A nanobody against an Arthrobacter helix-turn-helix protein

The surface this nanobody covers is mostly helical, with exposed hydrophobic side chains, polar residues beside them and a loop whose backbone is free to hydrogen bond. It belongs to an HTH cro/C1-type domain-containing protein from Arthrobacter sp. U41, and the sequence here may be just one domain. All the structures are models, and every effect on binding is computed from them rather than measured.

The target sequence: MASSMSEAIRGHMGRQHLSGNRLAAMAGVSQNYMAKRLRDDAPLTLDDVESISAALGVPVLALFNETAQLAAKRRLVLIRDTN

The starting nanobody: QVQLQESGGGLVQAGGSLRLSCAASGSDSSIYPMGWYRQAPGKEREFVAGILSSGTTLYADSVKGRFTISRDNAKNTVYLQMNSLKPEDTAVYYCAVFTVSRDRGGRVVVAPLPYWGQGTQVTVSS

Predicted complex (target, then binder):
């Protein structure tokens, strides 16, 4: 159930020193709603991605792009770890 | 389950052009963002260009002005026009897509991981 999108979002939060509670407020959702998505306990909607993108100040395509790169990196790490 | 087929790769001289295509098939879900990535031997995949269904695009700085991404939503196909090719553009080019589906409330949910194509080799000789 791990999501590379949530990892990309958390990476931006860390670089900007944003808490999950602050991100939730900026994105216009409850703290519990955001926490579930950041833990990968519930899926993100397109509206969620757009709101989070706006809150982080990054283009939507940048989040998808970073998610794809993280997913590709995970596959390489898993291959090395199987030896 | 989505299947991606890249095509249009090959060997070309520096300064030349190639047009890559990525066709998506077998989808029970709508395809939302589509993008091109490339991987040179021994390197991590890097972003090249991406496009939303709205037509919004994003390019890596290294290809801006030389590459143009476009899509044909009716065919679920994305194209990458590559002009003024350089030897450093040599790589395997991968198409990637994220899919979306509707939940019970009609909200559009994004799949957590992308689907990748098998890749097409582009080789630019000097």
């Amino acid at each position: 159930m791990a999501s590379s999108m949530s990892e990309a979002i958390r990476g931006h939060m860390g670089r900007q020193h944003l808490s999950g509670n602050r991100l939730a407020a900026m994105a216009g959702v409850s703290q519990n709603y955001m926490a579930k998505r950041l833990r990968d306990d519930a899926p993100l909607t397109l509206d969620d991605v757009e709101s989070i993108s706006a809150a982080l100040g990054v283009p939507v395509l940048a989040l998808f792009n970073e998610t794809a790169q993280l997913a590709a990196k995970r596959r390489l790490v898993l291959i090395r770890d199987t030896n | 389950q989505v299947q991606l087929q890249e095509s249009g790769g090959g060997l070309v001289q520096a300064g030349g052009s190639l047009r890559l295509s990525c066709a998506a098939s077998g989808s029970d879900s709508s395809i939302y963002p589509m993008g091109w990535y490339r991987q040179a031997p021994g390197k991590e995949r890097e972003f090249v260009a991406g496009i939303l269904s709205s037509g919004t695009t994003l390019y890596a700085d290294s290809v801006k002005g030389r590459f143009t991404i476009s899509r044909d939503n009716a065919k679920n196909t994305v194209y990458l026009q590559m002009n003024s090719l350089k030897p450093e553009d040599t790589a395997v080019y991968y198409c990637a897509v994220f899919t979306v589906s509707r939940d019970r409330g009609g909200r559009v949910v994004v799949a957590p991981l992308p689907y990748w194509g098998q890749g097409t080799q582009v080789t630019v000789s000097s």

Numbering runs sequentially along each chain, with no antibody scheme. In the starting model, the binder's CDR3 runs along the target loop from Pro43 to Leu46, CDR1 meets target Leu46 and Phe64, and CDR2 sits over target Leu61. The framework covers the target helix from Asn65 to Lys73. Each round mutates the reference, meaning the best design so far, and mutations are always in the binder.

Round 1 puts proline in place of Ile51 and histidine in place of Leu52, both in CDR2. The leucine rests against target Leu61, which the isoleucine only grazes. For this variant, the interface is predicted to be far worse. The model cannot place the binder reliably, so there are no new contacts to read. Proline may distort the backbone leading into CDR2, but its effect cannot be separated from the histidine's.

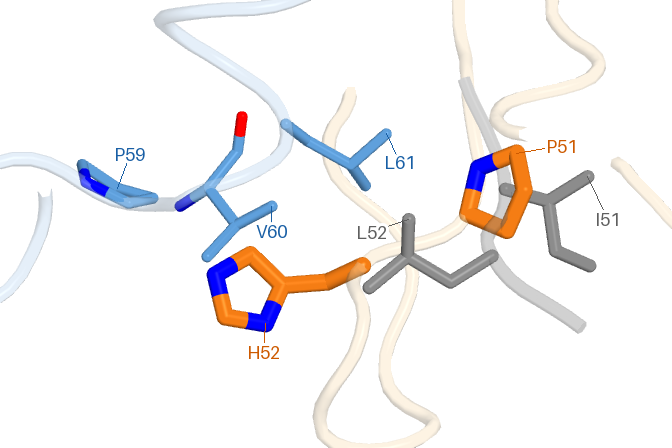
Pro51 and His52 laid onto the earlier design's pose near target Pro59, Val60 and Leu61, with old side chains gray, new ones orange and target residues blue. These views use one predicted model apiece and draw its polar contacts as dashes; the description keeps to bonds found in a majority of the models.

Round 2 tries isoleucine in place of Phe98 and serine in place of Val108, both in CDR3. The phenylalanine lies against target Phe64, Thr67 and Ala68, while the valine contacts target Leu46 and shares a backbone hydrogen bond with it. So here's the deal with this pair: it is expected to bind far worse. Again no dependable pose emerges. Both mutations remove hydrophobic surface, which is a plausible cause, though either could dominate.

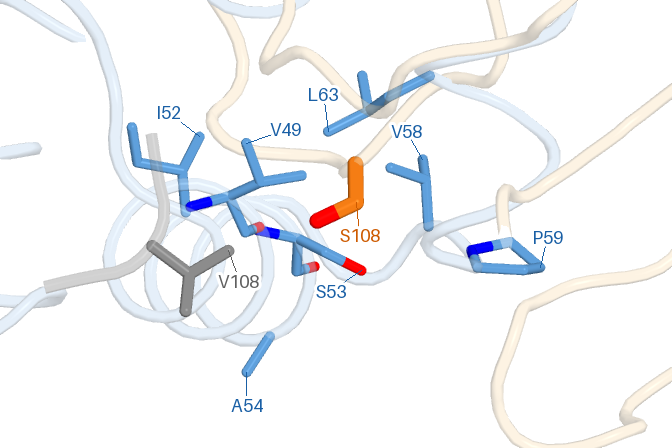
Serine in place of Val108, laid onto the earlier design's pose, with target residues including Val49, Ile52 and Leu63.

Round 3 puts threonine in place of Ile51, the CDR2 residue that just brushes target Leu61. Put simply, threonine is predicted to make the binder stick more tightly, and this becomes the reference. Its contact with that leucine is as marginal as before, so the contacts do not explain the gain. A smaller, more polar residue that keeps the beta branch may suit the binder's own structure here.

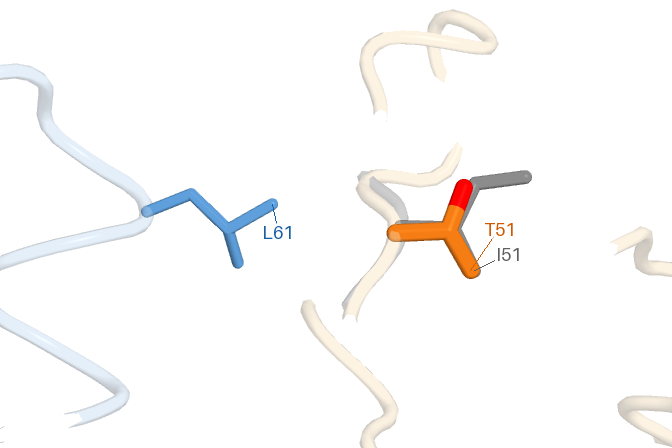
Threonine in place of Ile51, with target Leu61.

Round 4 brings valine in place of Pro33 in CDR1 and histidine in place of Leu113 in CDR3. The proline sits against target Phe64, and the leucine skims target Ser4 and Ala71. For this variant, the modelled interface binds better, and both mutations join Thr51 in the reference. Val33 keeps the contact with target Phe64, His113 lightly touches target Met1, and binder Pro112 loses target Ser3. Valine may relax the CDR1 backbone while staying hydrophobic, but neither mutation can take the credit alone.

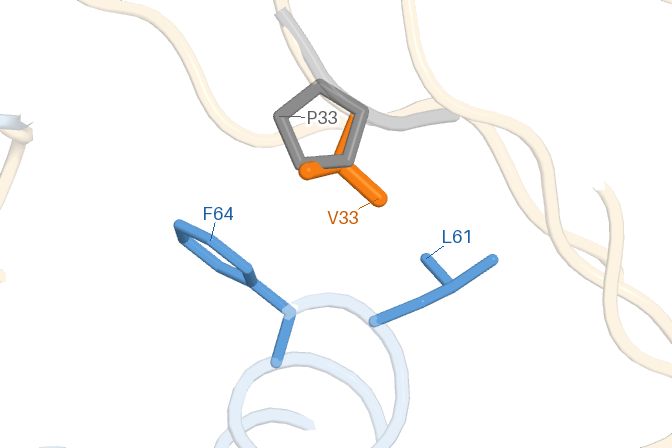
Valine in place of Pro33, with target Leu61 and Phe64.

Round 5 has phenylalanine in place of Tyr32 and asparagine in place of Thr51. The CDR1 tyrosine lies against target Leu46 and Phe64, and the threonine is at the edge of target Leu61. Here's the deal with this variant: it is predicted to bind worse. The new residues keep the same contacts, which leaves the loss unexplained. The tyrosine hydroxyl, the threonine's shape or both could matter.

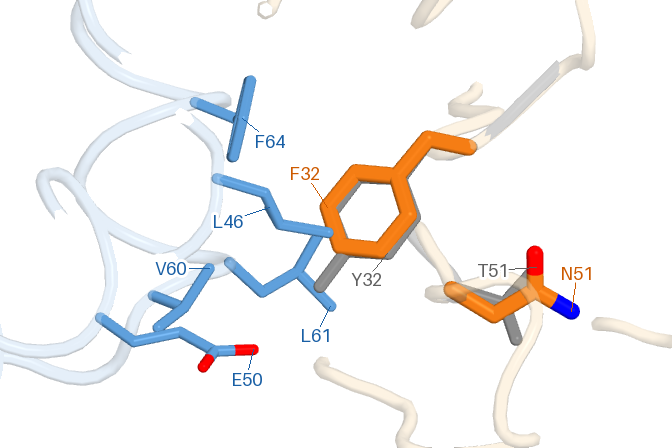
Phenylalanine in place of Tyr32 and asparagine in place of Thr51, with target Leu46, Glu50, Val60, Leu61 and Phe64.

Round 6 puts methionine in place of Phe98, whose ring spans target Phe64, Thr67 and Ala68. Put simply, methionine loosens the predicted grip. It still reaches target Phe64 and Thr67 but misses Ala68, and the binder's framework Arg45 loses a contact with target Ala72. Hydrophobicity alone seems insufficient here, probably because a flexible chain covers this patch of helix less well than a flat ring.

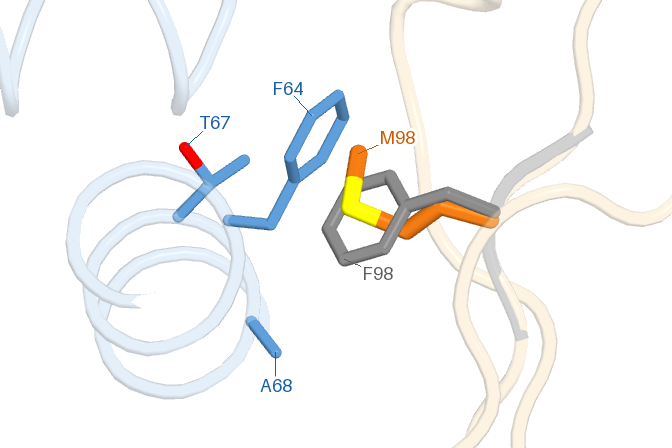
Methionine in place of Phe98, with target Phe64, Thr67 and Ala68.

Round 7 tries asparagine in place of Leu52, which leans on target Leu61. For the Asn52 variant, the computed interface binds about the same, and the reference stands. Asparagine hardly reaches the target leucine, but binder Val33 and Thr56 now settle against it. These neighbours may make up for the lost contact.

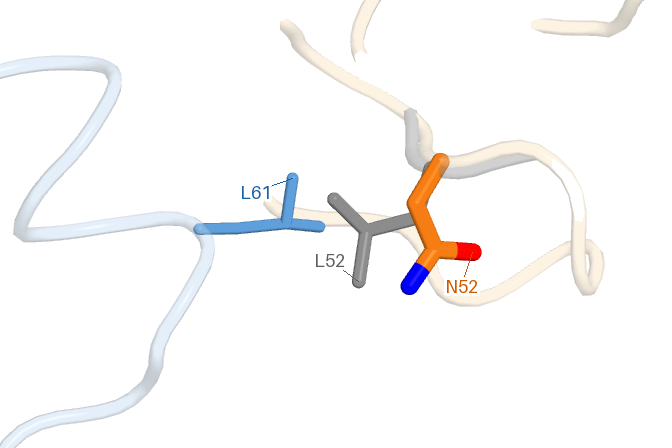
Asparagine in place of Leu52, with target Leu61.

Round 8 puts leucine in place of Thr57, a CDR2 residue with only a glancing contact to target Leu61. The story with this variant is that predicted binding stays about level, so it is not kept. Leucine engages the target no more closely, suggesting that its extra hydrophobic surface goes unused. Elsewhere, binder Arg45 comes near the like charge of target Arg75, with no evident net cost.

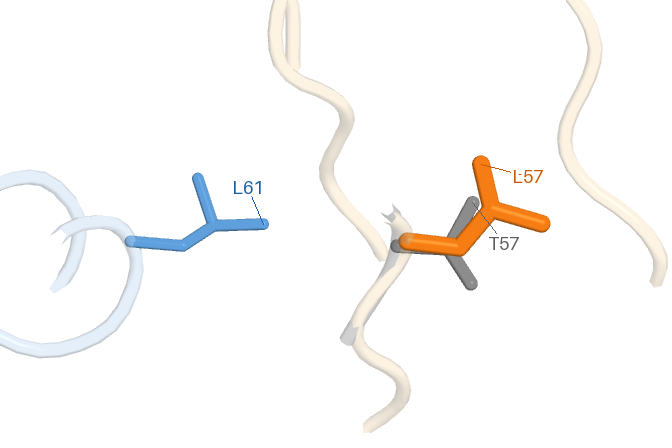
Leucine in place of Thr57, with target Leu61.

Round 9 combines phenylalanine in place of Thr51, on the fringe of target Leu61, with asparagine in place of Phe98, which covers target Phe64, Thr67 and Ala68. In short, the pair is expected to make the binder stick less tightly. Phe51 stays peripheral, Asn98 retains only target Phe64, and binder Leu58 loses target Ala62. Reduced coverage at position 98 would fit the methionine result, although Phe51 may contribute.

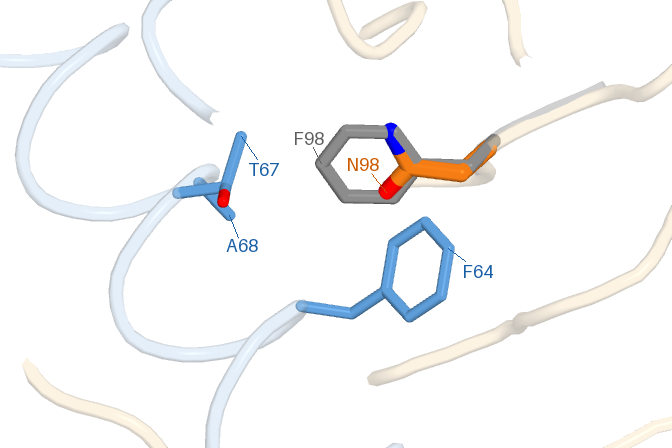
Asparagine in place of Phe98, with target Phe64, Thr67 and Ala68.

Round 10 puts glycine in place of Tyr32 and arginine in place of Phe98. Both rings meet target Phe64, with the tyrosine also on target Leu46 and the phenylalanine on target Thr67 and Ala68. For this variant, the interface is predicted to bind far worse. Gly32 makes no lasting contact, while Arg98 touches target Phe64 and hydrogen bonds to Thr67. Binder Leu52 gains target Val60 and Phe64, binder Arg107 gains a hydrogen bond to target Tyr33, and binder Arg45 loses target Ala72. The added contacts apparently cannot repay the removal of both aromatic rings from a hydrophobic patch.

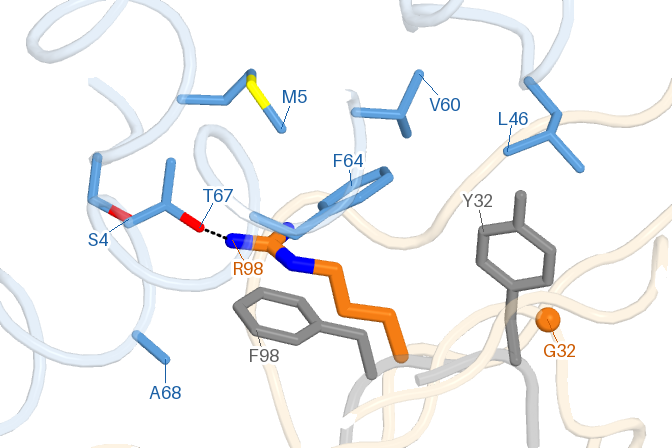
Glycine in place of Tyr32 and arginine in place of Phe98, with target residues including Leu46, Phe64, Thr67 and Ala68.

Round 11 tries histidine in place of Val33, which contacts target Phe64. So here's the deal with histidine: the modelled binding is about the same, and valine stays. His33 keeps that contact and adds a hydrogen bond to target Asn65, whose backbone also gains one from binder Tyr37. Such bonds may only just offset the cost of taking polar groups out of water.

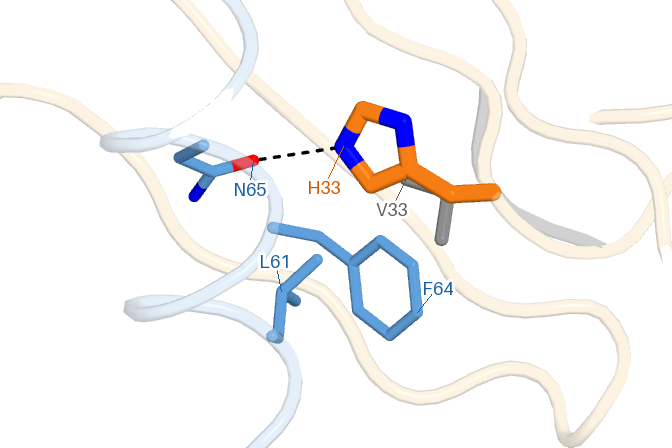
Histidine in place of Val33, with target Leu61, Phe64 and Asn65.

Round 12 puts alanine in place of Leu52, the CDR2 side chain resting on target Leu61. Put simply, the binder is predicted to stick much as before, and the reference is unchanged. Alanine scarcely reaches the target leucine, and binder Val33 again picks up the contact. Together with the asparagine result, this suggests that position 52 does not need a large hydrophobic side chain.

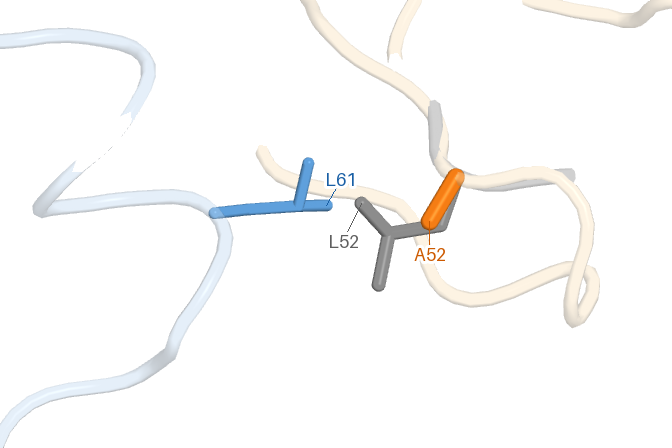
Alanine in place of Leu52, with target Leu61.

Round 13 brings glycine in place of Leu58 and glutamate in place of Val108. The CDR2 leucine lies against target Leu61 and Ala62, and the CDR3 valine contacts target Leu46 and bonds to its backbone. For this variant, the computed interface binds better, and both mutations enter the reference. Gly58 only grazes target Leu61, while Glu108 preserves both the contact and the backbone hydrogen bond with target Leu46. A main-chain bond can survive a change of side chain, which may be why glutamate fits. The contacts do not explain the gain, however, and neither mutation is tested alone.

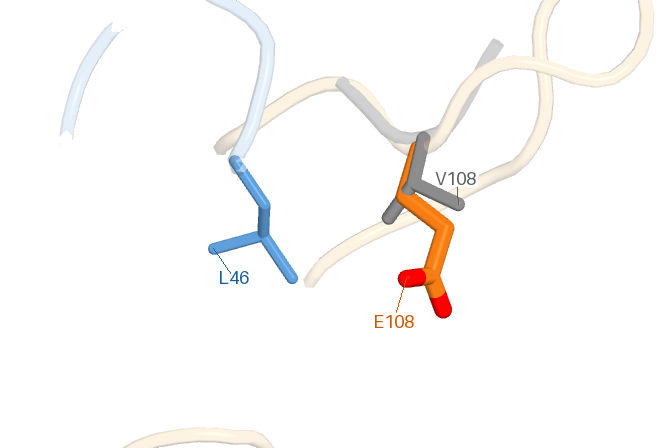
Glutamate in place of Val108, with target Leu46.

Round 14 has tryptophan in place of Phe98 and threonine in place of Val110. The phenylalanine covers target Phe64, Thr67 and Ala68. The valine, also in CDR3, touches target Leu46 and Phe64 and shares a backbone hydrogen bond with target Leu44. The upshot for this pair is that it is predicted to bind far worse. Trp98 keeps the old ring's partners, and Thr110 keeps all but target Phe64. In the framework, Tyr37 loses its contact with target Gln69, Phe47 its backbone hydrogen bond to that residue, and Glu44 its packing against target Lys73. The larger ring may shift the binder on the helix, or threonine may be too polar for its site, and this round cannot tell which.

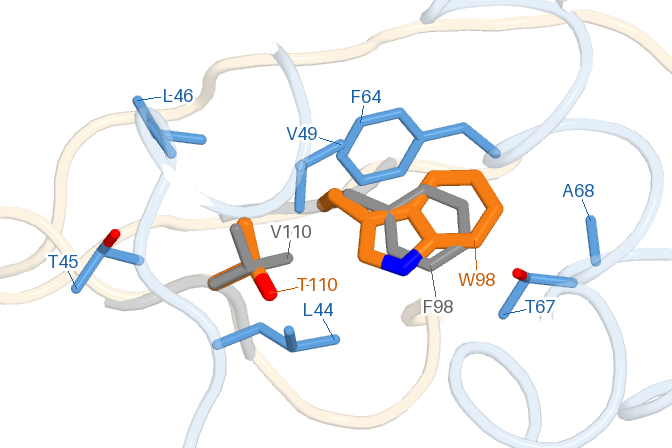
Tryptophan in place of Phe98 and threonine in place of Val110, with target residues including Leu44, Leu46, Phe64 and Ala68.

Round 15 puts aspartate in place of Tyr32, which bridges target Leu46 and Phe64. Put simply, aspartate is expected to make the binder stick less tightly. It holds target Leu46 but loses Phe64. Binder Leu52 gains target Val60, while binder Phe47 loses its backbone hydrogen bond to target Gln69. A short, charged side chain is probably a poor substitute for a ring on this hydrophobic surface.

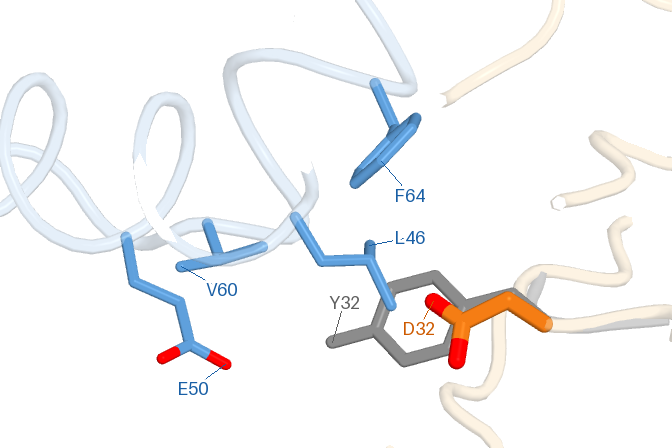
Aspartate in place of Tyr32, with target Leu46, Glu50, Val60 and Phe64.

Round 16 tries glutamine in place of Arg107 in CDR3. In the starting model this arginine hydrogen bonds to target Tyr33 and Thr45 and forms a salt bridge with target Asp48, but in the reference it simply rests on Thr45. For the Gln107 variant, the interface is predicted to bind about the same, so arginine stays. Glutamine only brushes that threonine, suggesting that the contact contributes little.

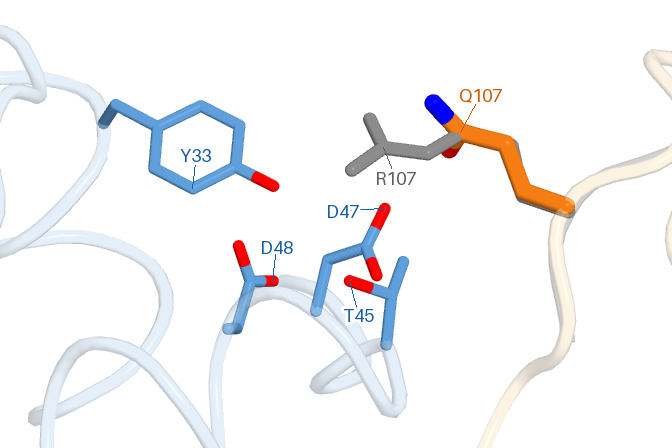
Glutamine in place of Arg107, with target Tyr33, Thr45, Asp47 and Asp48.

The best design overall is the reference from round 13, carrying Val33, Thr51, Gly58, Glu108 and His113. It is predicted to bind far better than the start, and its interface is modelled with confidence.

Its sequence: QVQLQESGGGLVQAGGSLRLSCAASGSDSSIYVMGWYRQAPGKEREFVAGTLSSGTTGYADSVKGRFTISRDNAKNTVYLQMNSLKPEDTAVYYCAVFTVSRDRGGREVVAPHPYWGQGTQVTVSS

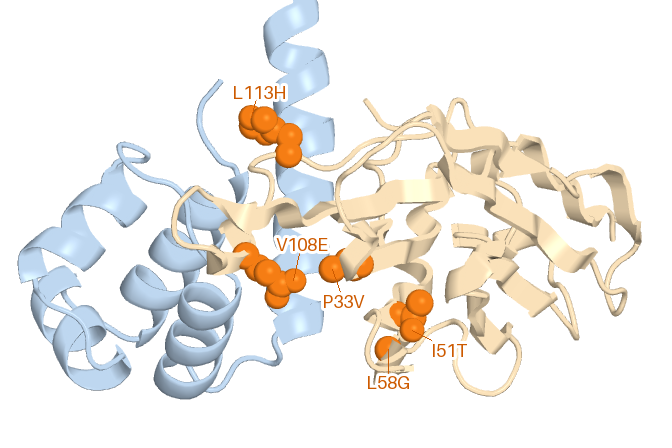
The whole final complex, with the target pale blue, the binder pale orange and the side chains that differ from the start as orange spheres.

What the predictions favor is well-fitted hydrophobic cover over target Leu46, Phe64 and Ala68. On the binder, that means phenylalanine at 98, tyrosine at 32 and probably valine at 110. Methionine at 98 and aspartate at 32 each weaken predicted binding alone. Every other replacement at these three positions also fares worse, though always alongside a second mutation. The best model retains the backbone hydrogen bonds from binder positions 108 and 110 to the target loop. It also keeps binder Tyr37, Phe47, Pro114 and Trp116 against the helix and a salt bridge from binder Glu44 to target Lys73, none of them tested by mutation.

Around that core, the predictions favor threonine at binder position 51, Val33 together with His113, and Gly58 together with Glu108. Positions 52, 57 and 107 tolerate the single mutations tried without benefiting, as does position 33 with histidine. The things to avoid are trading the central rings for small, flexible or charged side chains and, less certainly, proline at 51, extra bulk at 98 or polarity at 110.